The Hpt protein of Ferrimonas balearica presents a binder with a mixed chemical problem. The site is mostly helical, with aromatic and aliphatic side chains lying among small polar groups and charged residues. A partner must cover nonpolar surface while leaving the polar groups either paired or open to water.

Target sequence: MTDRINVDYFYKEVCDSDYDFMLKTINGFNEYSLSILNTLRELSEPQNKDRQEAVQLIHMFCGSIGLLGFAEQAHELSQFENQLRQGTVQYDESLHNNVSRLVRAVSTELDKYLSIIKRRKDVW

Starting minibinder, 75 residues: SPPTAQELLDMTNAAMAKYIAAKAAGEEGKEIAKEALIRFFQTMKQYLEQVEKDNRERLAREAAEEEGGGESSRQ

Structure prediction before any mutation:
Amino acid sequence: MTDRINVDYFYKEVCDSDYDFMLKTINGFNEYSLSILNTLRELSEPQNKDRQEAVQLIHMFCGSIGLLGFAEQAHELSQFENQLRQGTVQYDESLHNNVSRLVRAVSTELDKYLSIIKRRKDVW
Amino acid sequence: SPPTAQELLDMTNAAMAKYIAAKAAGEEGKEIAKEALIRFFQTMKQYLEQVEKDNRERLAREAAEEEGGGESSRQ
Repeated sequence: MTDRINVDYFYKEVCDSDYDFMLKTINGFNEYSLSILNTLRELSEPQNKDRQEAVQLIHMFCGSIGLLGFAEQAHELSQFENQLRQGTVQYDESLHNNVSRLVRAVSTELDKYLSIIKRRKDVW
Repeated sequence: SPPTAQELLDMTNAAMAKYIAAKAAGEEGKEIAKEALIRFFQTMKQYLEQVEKDNRERLAREAAEEEGGGESSRQ
């Protein structure tokens, strides 16, 4: 049973209705996720065989995205992590595109939440 | 001195654990949880930057040793 995250849940339950904290959190995630995705892109190149580093970085996405309330996306990433850990797949461009798509979907949703909450606070 | 990549990873994992524990404490842990989450993102970014720097330095050293070491043989 997985609840879908929404702006009201995120603001109230994850951010404790603290706008400054939400801003810092979303900005922090967006910067951190870009750093990880850049490193993962390099690891997806054919000459790179560092599977353990890719597993570690995807594990960190699973943790952080789950803590932000995106349980469904965290679960999908954990499936990729398990496959890499077991050696049944390699971190190639195809897997990188899937990981990137999931992470960027979270970033896009978070940016949308920030815009919604900002408008609510600016209206008076 | 700047922290090593392993020290930064340890700090990142500790921030995650602190976040989880603080959230479990409910209302009393809310401010601690917020600080821990921000620290998690900050130290994770620093970790990734340090790993990339360490990798560049290692690859450059290995390339130099492969070219120079073989040619500077003790023969």

Each mutant is compared with the running best, which is initially the starting design. All structures and binding effects here are computational estimates, and only experiments could confirm them.

## Mutant 1: position 34

What happens with K to M at position 34, in the binder's second helix?

Result: This substitution is predicted to impair binding severely. Binder K34 forms salt bridges with target D16 and D18 and rests against target F21. Methionine keeps a long, flexible chain but has no charge, and the mutant cannot be placed reliably on the target. Losing a polar partner for the two aspartates is a likely cause, and K34 stays.

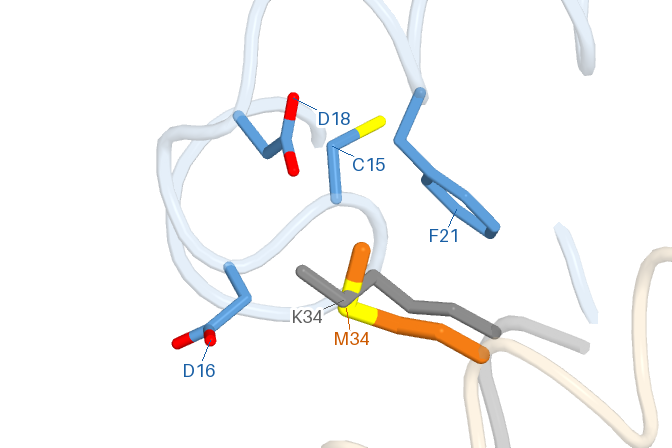
K to M at position 34, with the old side chain in gray, the new one in orange, and target C15, D16, D18 and F21 in blue. The close-ups each come from a single predicted structure, whose polar contacts are dashed; the description keeps to bonds found in a majority of the models.

## Mutant 2: position 34

How does K to L at position 34 fare?

Result: Again there is a large predicted loss, and the starting design remains the running best. No dependable binding arrangement emerges. Leucine could in principle suit the ring of target F21, but like methionine it offers neither a charge nor a hydrogen bond to target D16 and D18.

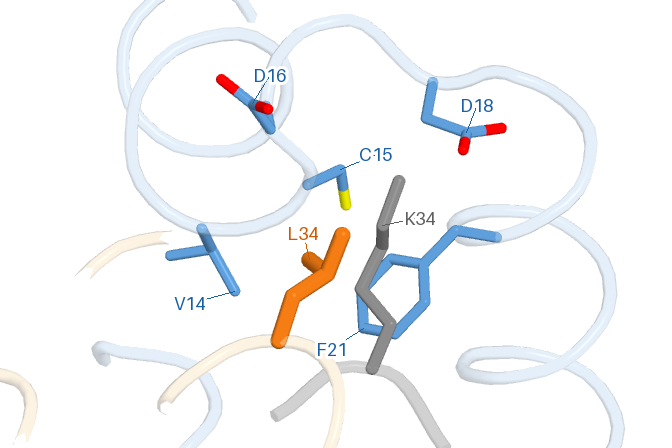
K to L at position 34, near target D16, D18 and F21.

## Mutant 3: position 48

What does L to A at position 48, farther along the second helix, do?

Result: It is predicted to stabilize the complex greatly, and this mutant becomes the running best. Binder L48 lay against target S35 and I36. A48 keeps the I36 contact, and its backbone hydrogen-bonds to target T39. Elsewhere, binder K45 now meets target E31 and Y32, and binder Y47 reaches target Q56. The smaller side chain probably lets the helix settle more snugly, bringing its neighbors into play.

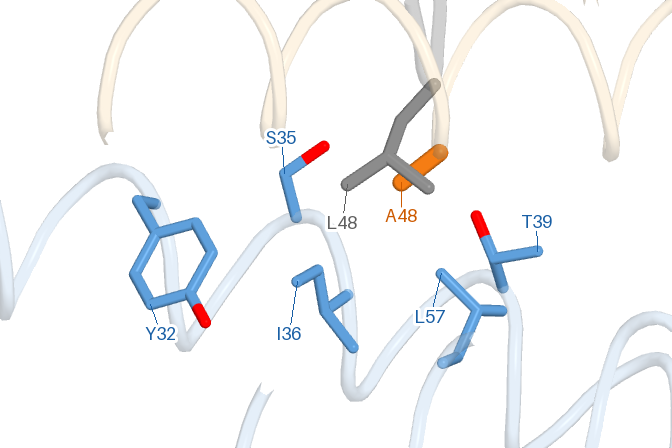
L to A at position 48, near target S35, I36 and T39.

## Mutant 4: position 52

What follows from a charge reversal in the second helix, E to R at position 52?

Result: Predicted binding is essentially unchanged, so E52 stays. The glutamate touches target T39 and sits near the like charge of target E42. Arginine contacts both and removes that repulsion, but binder N55 loses its hydrogen bond to target E42 while gaining contact with target L43. These changes may offset one another.

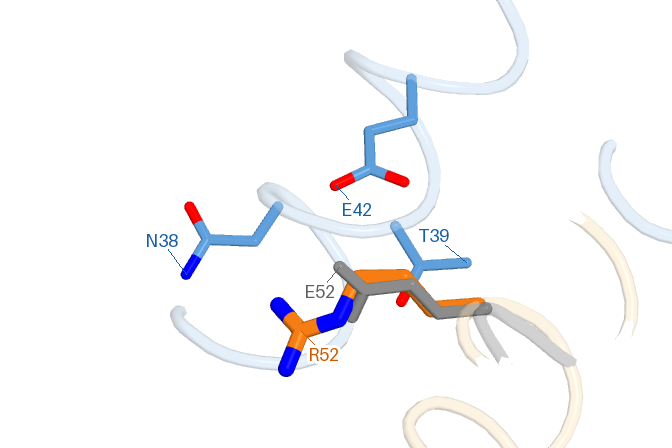
E to R at position 52, near target T39 and E42.

## Mutant 5: position 41

How does the complex respond to F to K at position 41, also in the second helix?

Result: The substitution is predicted to destabilize it sharply, and F41 is retained. In the running best, this ring nestles among target T25, G28, F29, Y32 and L68. With lysine, the binder's placement becomes uncertain. A plausible reading is that this largely nonpolar pocket loses its filling and cannot compensate a charged group for leaving water.

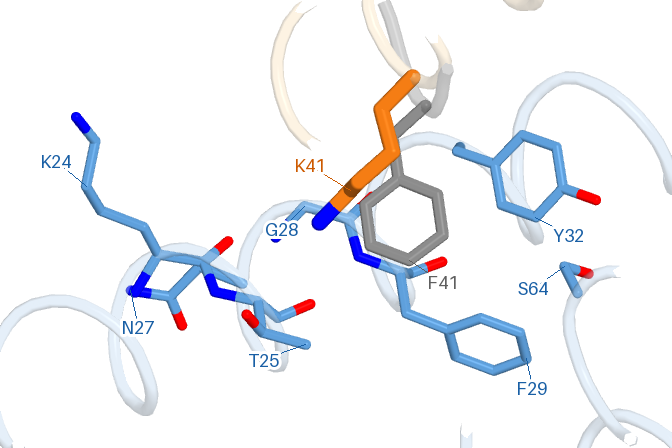
F to K at position 41, overlaid on the earlier design's pose, near target T25, G28, F29 and Y32.

## Mutant 6: position 59

What is the effect of L to Y at position 59, late in the second helix?

Result: This is a predicted loss, so L59 stays. Leucine contacts Q47 in a target loop. Tyrosine keeps that contact and adds packing and a hydrogen bond with target N48. However, binder N55 loses its hydrogen bonds to target E42 and N48, and binder R58 loses its own to N48. The bulkier ring seems to make its bond at the expense of an existing polar network.

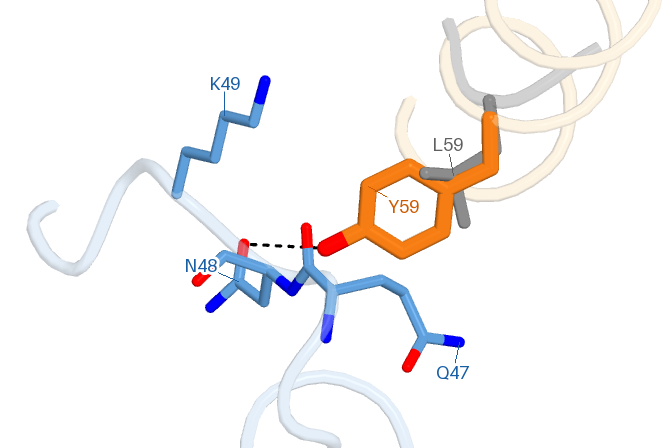
L to Y at position 59, near target Q47, N48 and K49.

## Mutant 7: position 38

Does the change in branching from I to L at position 38 matter?

Result: Binding is predicted to stay about level, and I38 is kept. Both isomers reach from the second helix to target F21 and K24, which suggests that either shape fits. Binder Y47 loses contact with target M60 at no evident cost.

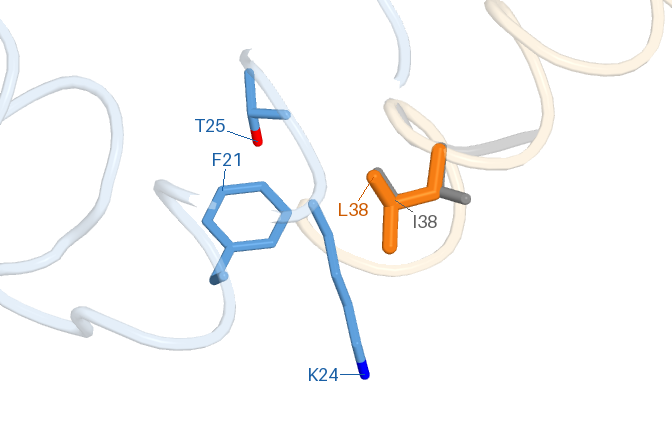
I to L at position 38, near target F21, K24 and T25.

## Mutant 8: position 44

What happens with M to P at position 44, within the second helix?

Result: Proline is predicted to impair binding greatly and is not carried forward. It touches target Y32, I36 and M60 just as methionine does, so those contacts do not explain the loss. Proline lacks a backbone amide hydrogen and tends to bend helices. Such distortion would fit the shifts elsewhere: binder F41, Y47 and E52 lose contact with target L68, Q56 and T39, respectively, while the first helix gains contacts with target S64 and L67.

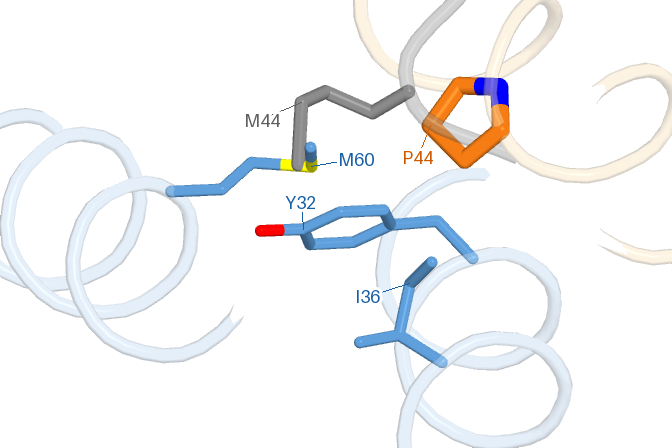
M to P at position 44, near target Y32, I36 and M60.

## Mutant 9: position 34

What does K to H at position 34 bring?

Result: There is no clear predicted change, and K34 remains. Histidine replaces the two salt bridges with a hydrogen bond to target D16 and still touches target D18 and F21. Binder K23 also takes over from binder K30 in pairing with D16. Taken with the methionine and leucine mutants, this suggests that the position needs a polar partner for the acidic loop, though not necessarily a full positive charge.

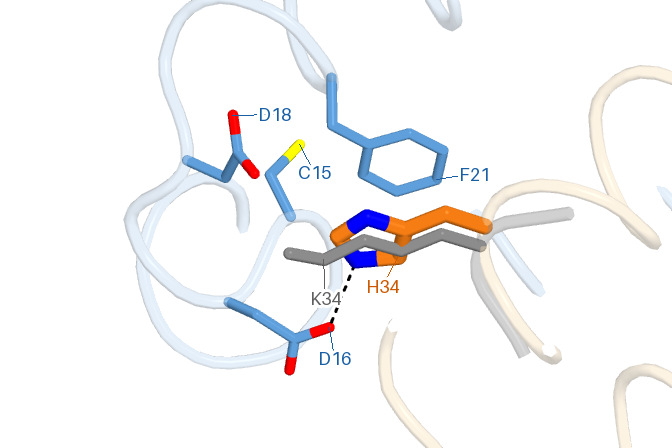
K to H at position 34, near target D16, D18 and F21.

## Mutant 10: position 48

What comes of adding a hydroxyl, with A to S at position 48?

Result: The predicted effect is neutral, so A48 stays. Serine preserves the contact with target I36 and the backbone hydrogen bond to target T39, and adds a hydrogen bond to target S35. It is apparently small enough to fit, but the new bond may only repay the cost of taking its hydroxyl out of water.

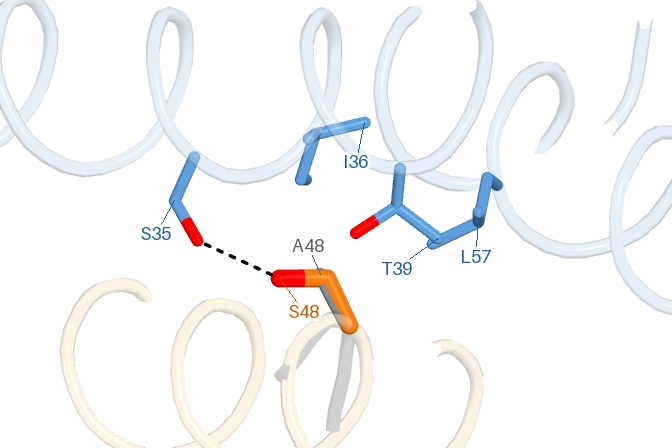
A to S at position 48, near target S35, I36 and T39.

## Mutant 11: position 44

How does removing a side chain, M to G at position 44, affect the complex?

Result: This substitution is predicted to improve binding, and the running best now carries G44 along with A48. Methionine pressed against target Y32, I36 and M60, whereas glycine only grazes Y32 and M60. Meanwhile, binder F40 gains contact with target Y32. Glycine usually costs a helix some stability, but here the freed space may let the two aromatic rings meet without the distortion expected from proline.

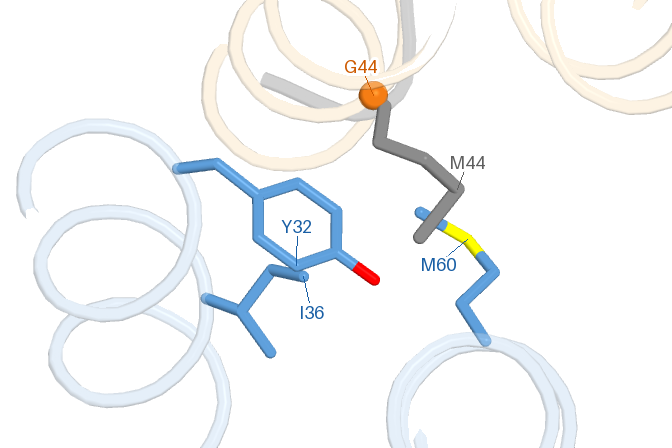
M to G at position 44, near target Y32, I36 and M60.

## Mutant 12: position 58

What follows from R to Y at position 58, late in the second helix?

Result: Predicted binding hardly moves, and R58 is kept. Arginine hydrogen-bonds to target N48 but also lies against the positively charged target R51. Tyrosine makes no lasting contact with the target. Giving up an attraction and a repulsion together may leave the balance even.

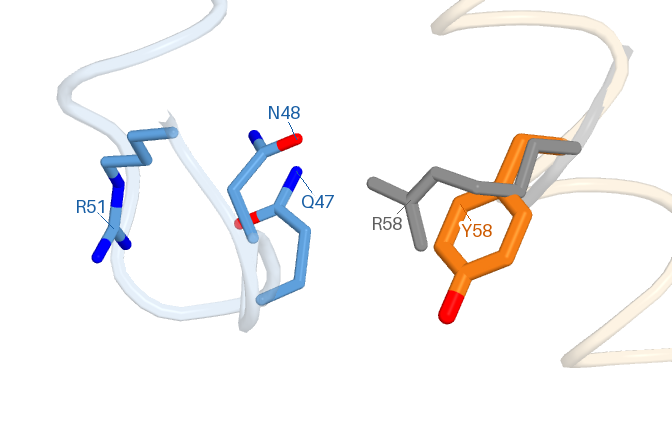
R to Y at position 58, near target Q47, N48 and R51.

## Mutant 13: position 38

How does a polar replacement, I to N at position 38, compare?

Result: Neither a gain nor a loss is predicted, so I38 stays. Asparagine still lies against target F21 and K24, although binder L37 loses contact with target L67 and binder F41 with target T25. With leucine also tolerated, this position appears undemanding among side chains of similar size.

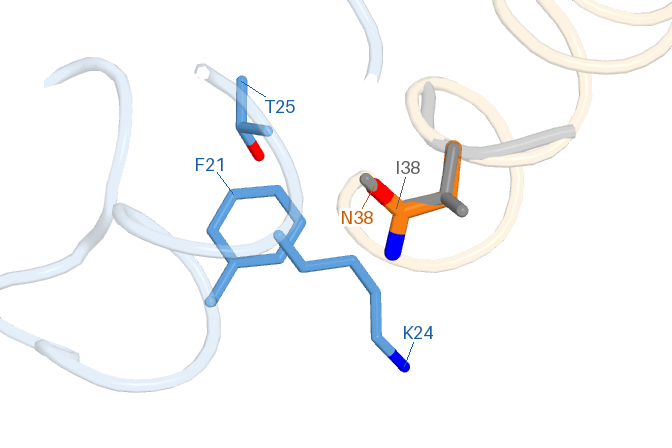
I to N at position 38, near target F21, K24 and T25.

## Mutant 14: position 30

What happens with K to E at position 30, early in the second helix?

Result: The complex is predicted to be about as stable as before, and K30 is retained. Its salt bridge with target D16 gives way to two neighboring negative charges, so the contacts alone do not account for the outcome. Water may screen this pair enough to make it unimportant.

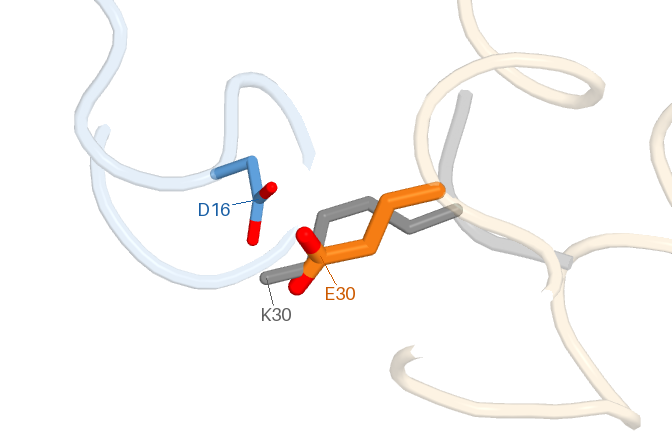
K to E at position 30, near target D16.

## Mutant 15: position 48

With binder G44 now present, what does A to S at position 48 do?

Result: Once more, predicted binding holds steady and A48 stays. Serine hydrogen-bonds to target S35 and keeps alanine's interactions with target I36 and T39. This time binder E49 loses its own hydrogen bond to S35, so the target hydroxyl seems simply to change partners.

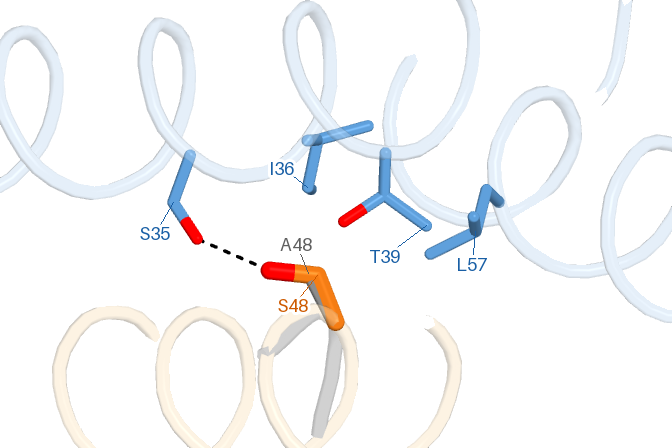
A to S at position 48, near target S35, I36, T39 and L57.

## Mutant 16: position 16

What is the effect of M to Q at position 16, in the binder's first helix?

Result: It makes little predicted difference, and M16 remains. Methionine covers target G63 and L67, while glutamine only brushes them, and binder L37 also loses contact with L67. Close packing at this spot may contribute little.

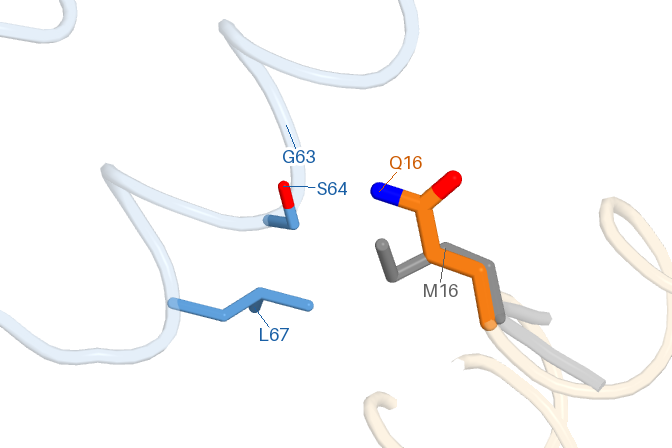
M to Q at position 16, near target G63, S64 and L67.

## The overall best design

The best design is mutant 11, which combines L to A at position 48 with M to G at position 44 for a large predicted gain over the start. Its interface is modelled with confidence.

Final sequence: SPPTAQELLDMTNAAMAKYIAAKAAGEEGKEIAKEALIRFFQTGKQYAEQVEKDNRERLAREAAEEEGGGESSRQ

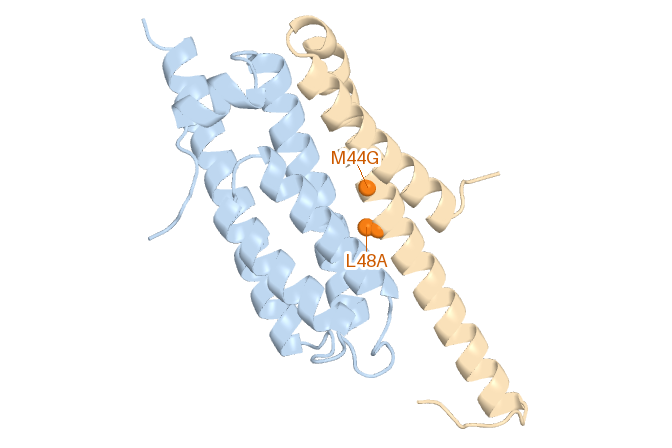
The final complex, with the target in pale blue, the binder in pale orange, and the substitutions relative to the start as orange spheres.

## What this target wants

The predictions favor a binder whose second helix carries most of the interface, with two anchors. Position 41 suits a large nonpolar side chain, here phenylalanine, against target G28, F29 and Y32. Position 34 calls for a polar donor, lysine or histidine, beside target D16 and D18.

Where the helix crosses target Y32, S35 and I36, the predictions favor small residues: glycine at position 44 and alanine or serine at position 48. These appear to make room for neighboring side chains to reach the target. Binder positions 16, 30, 38, 52 and 58 tolerate the substitutions tried, with no clear predicted gain.

The choices to avoid, on these estimates, are a nonpolar residue at position 34, lysine at position 41, proline at position 44, the bulk of leucine at position 48, and tyrosine at position 59, where a new hydrogen bond comes with the loss of existing ones to target E42 and N48.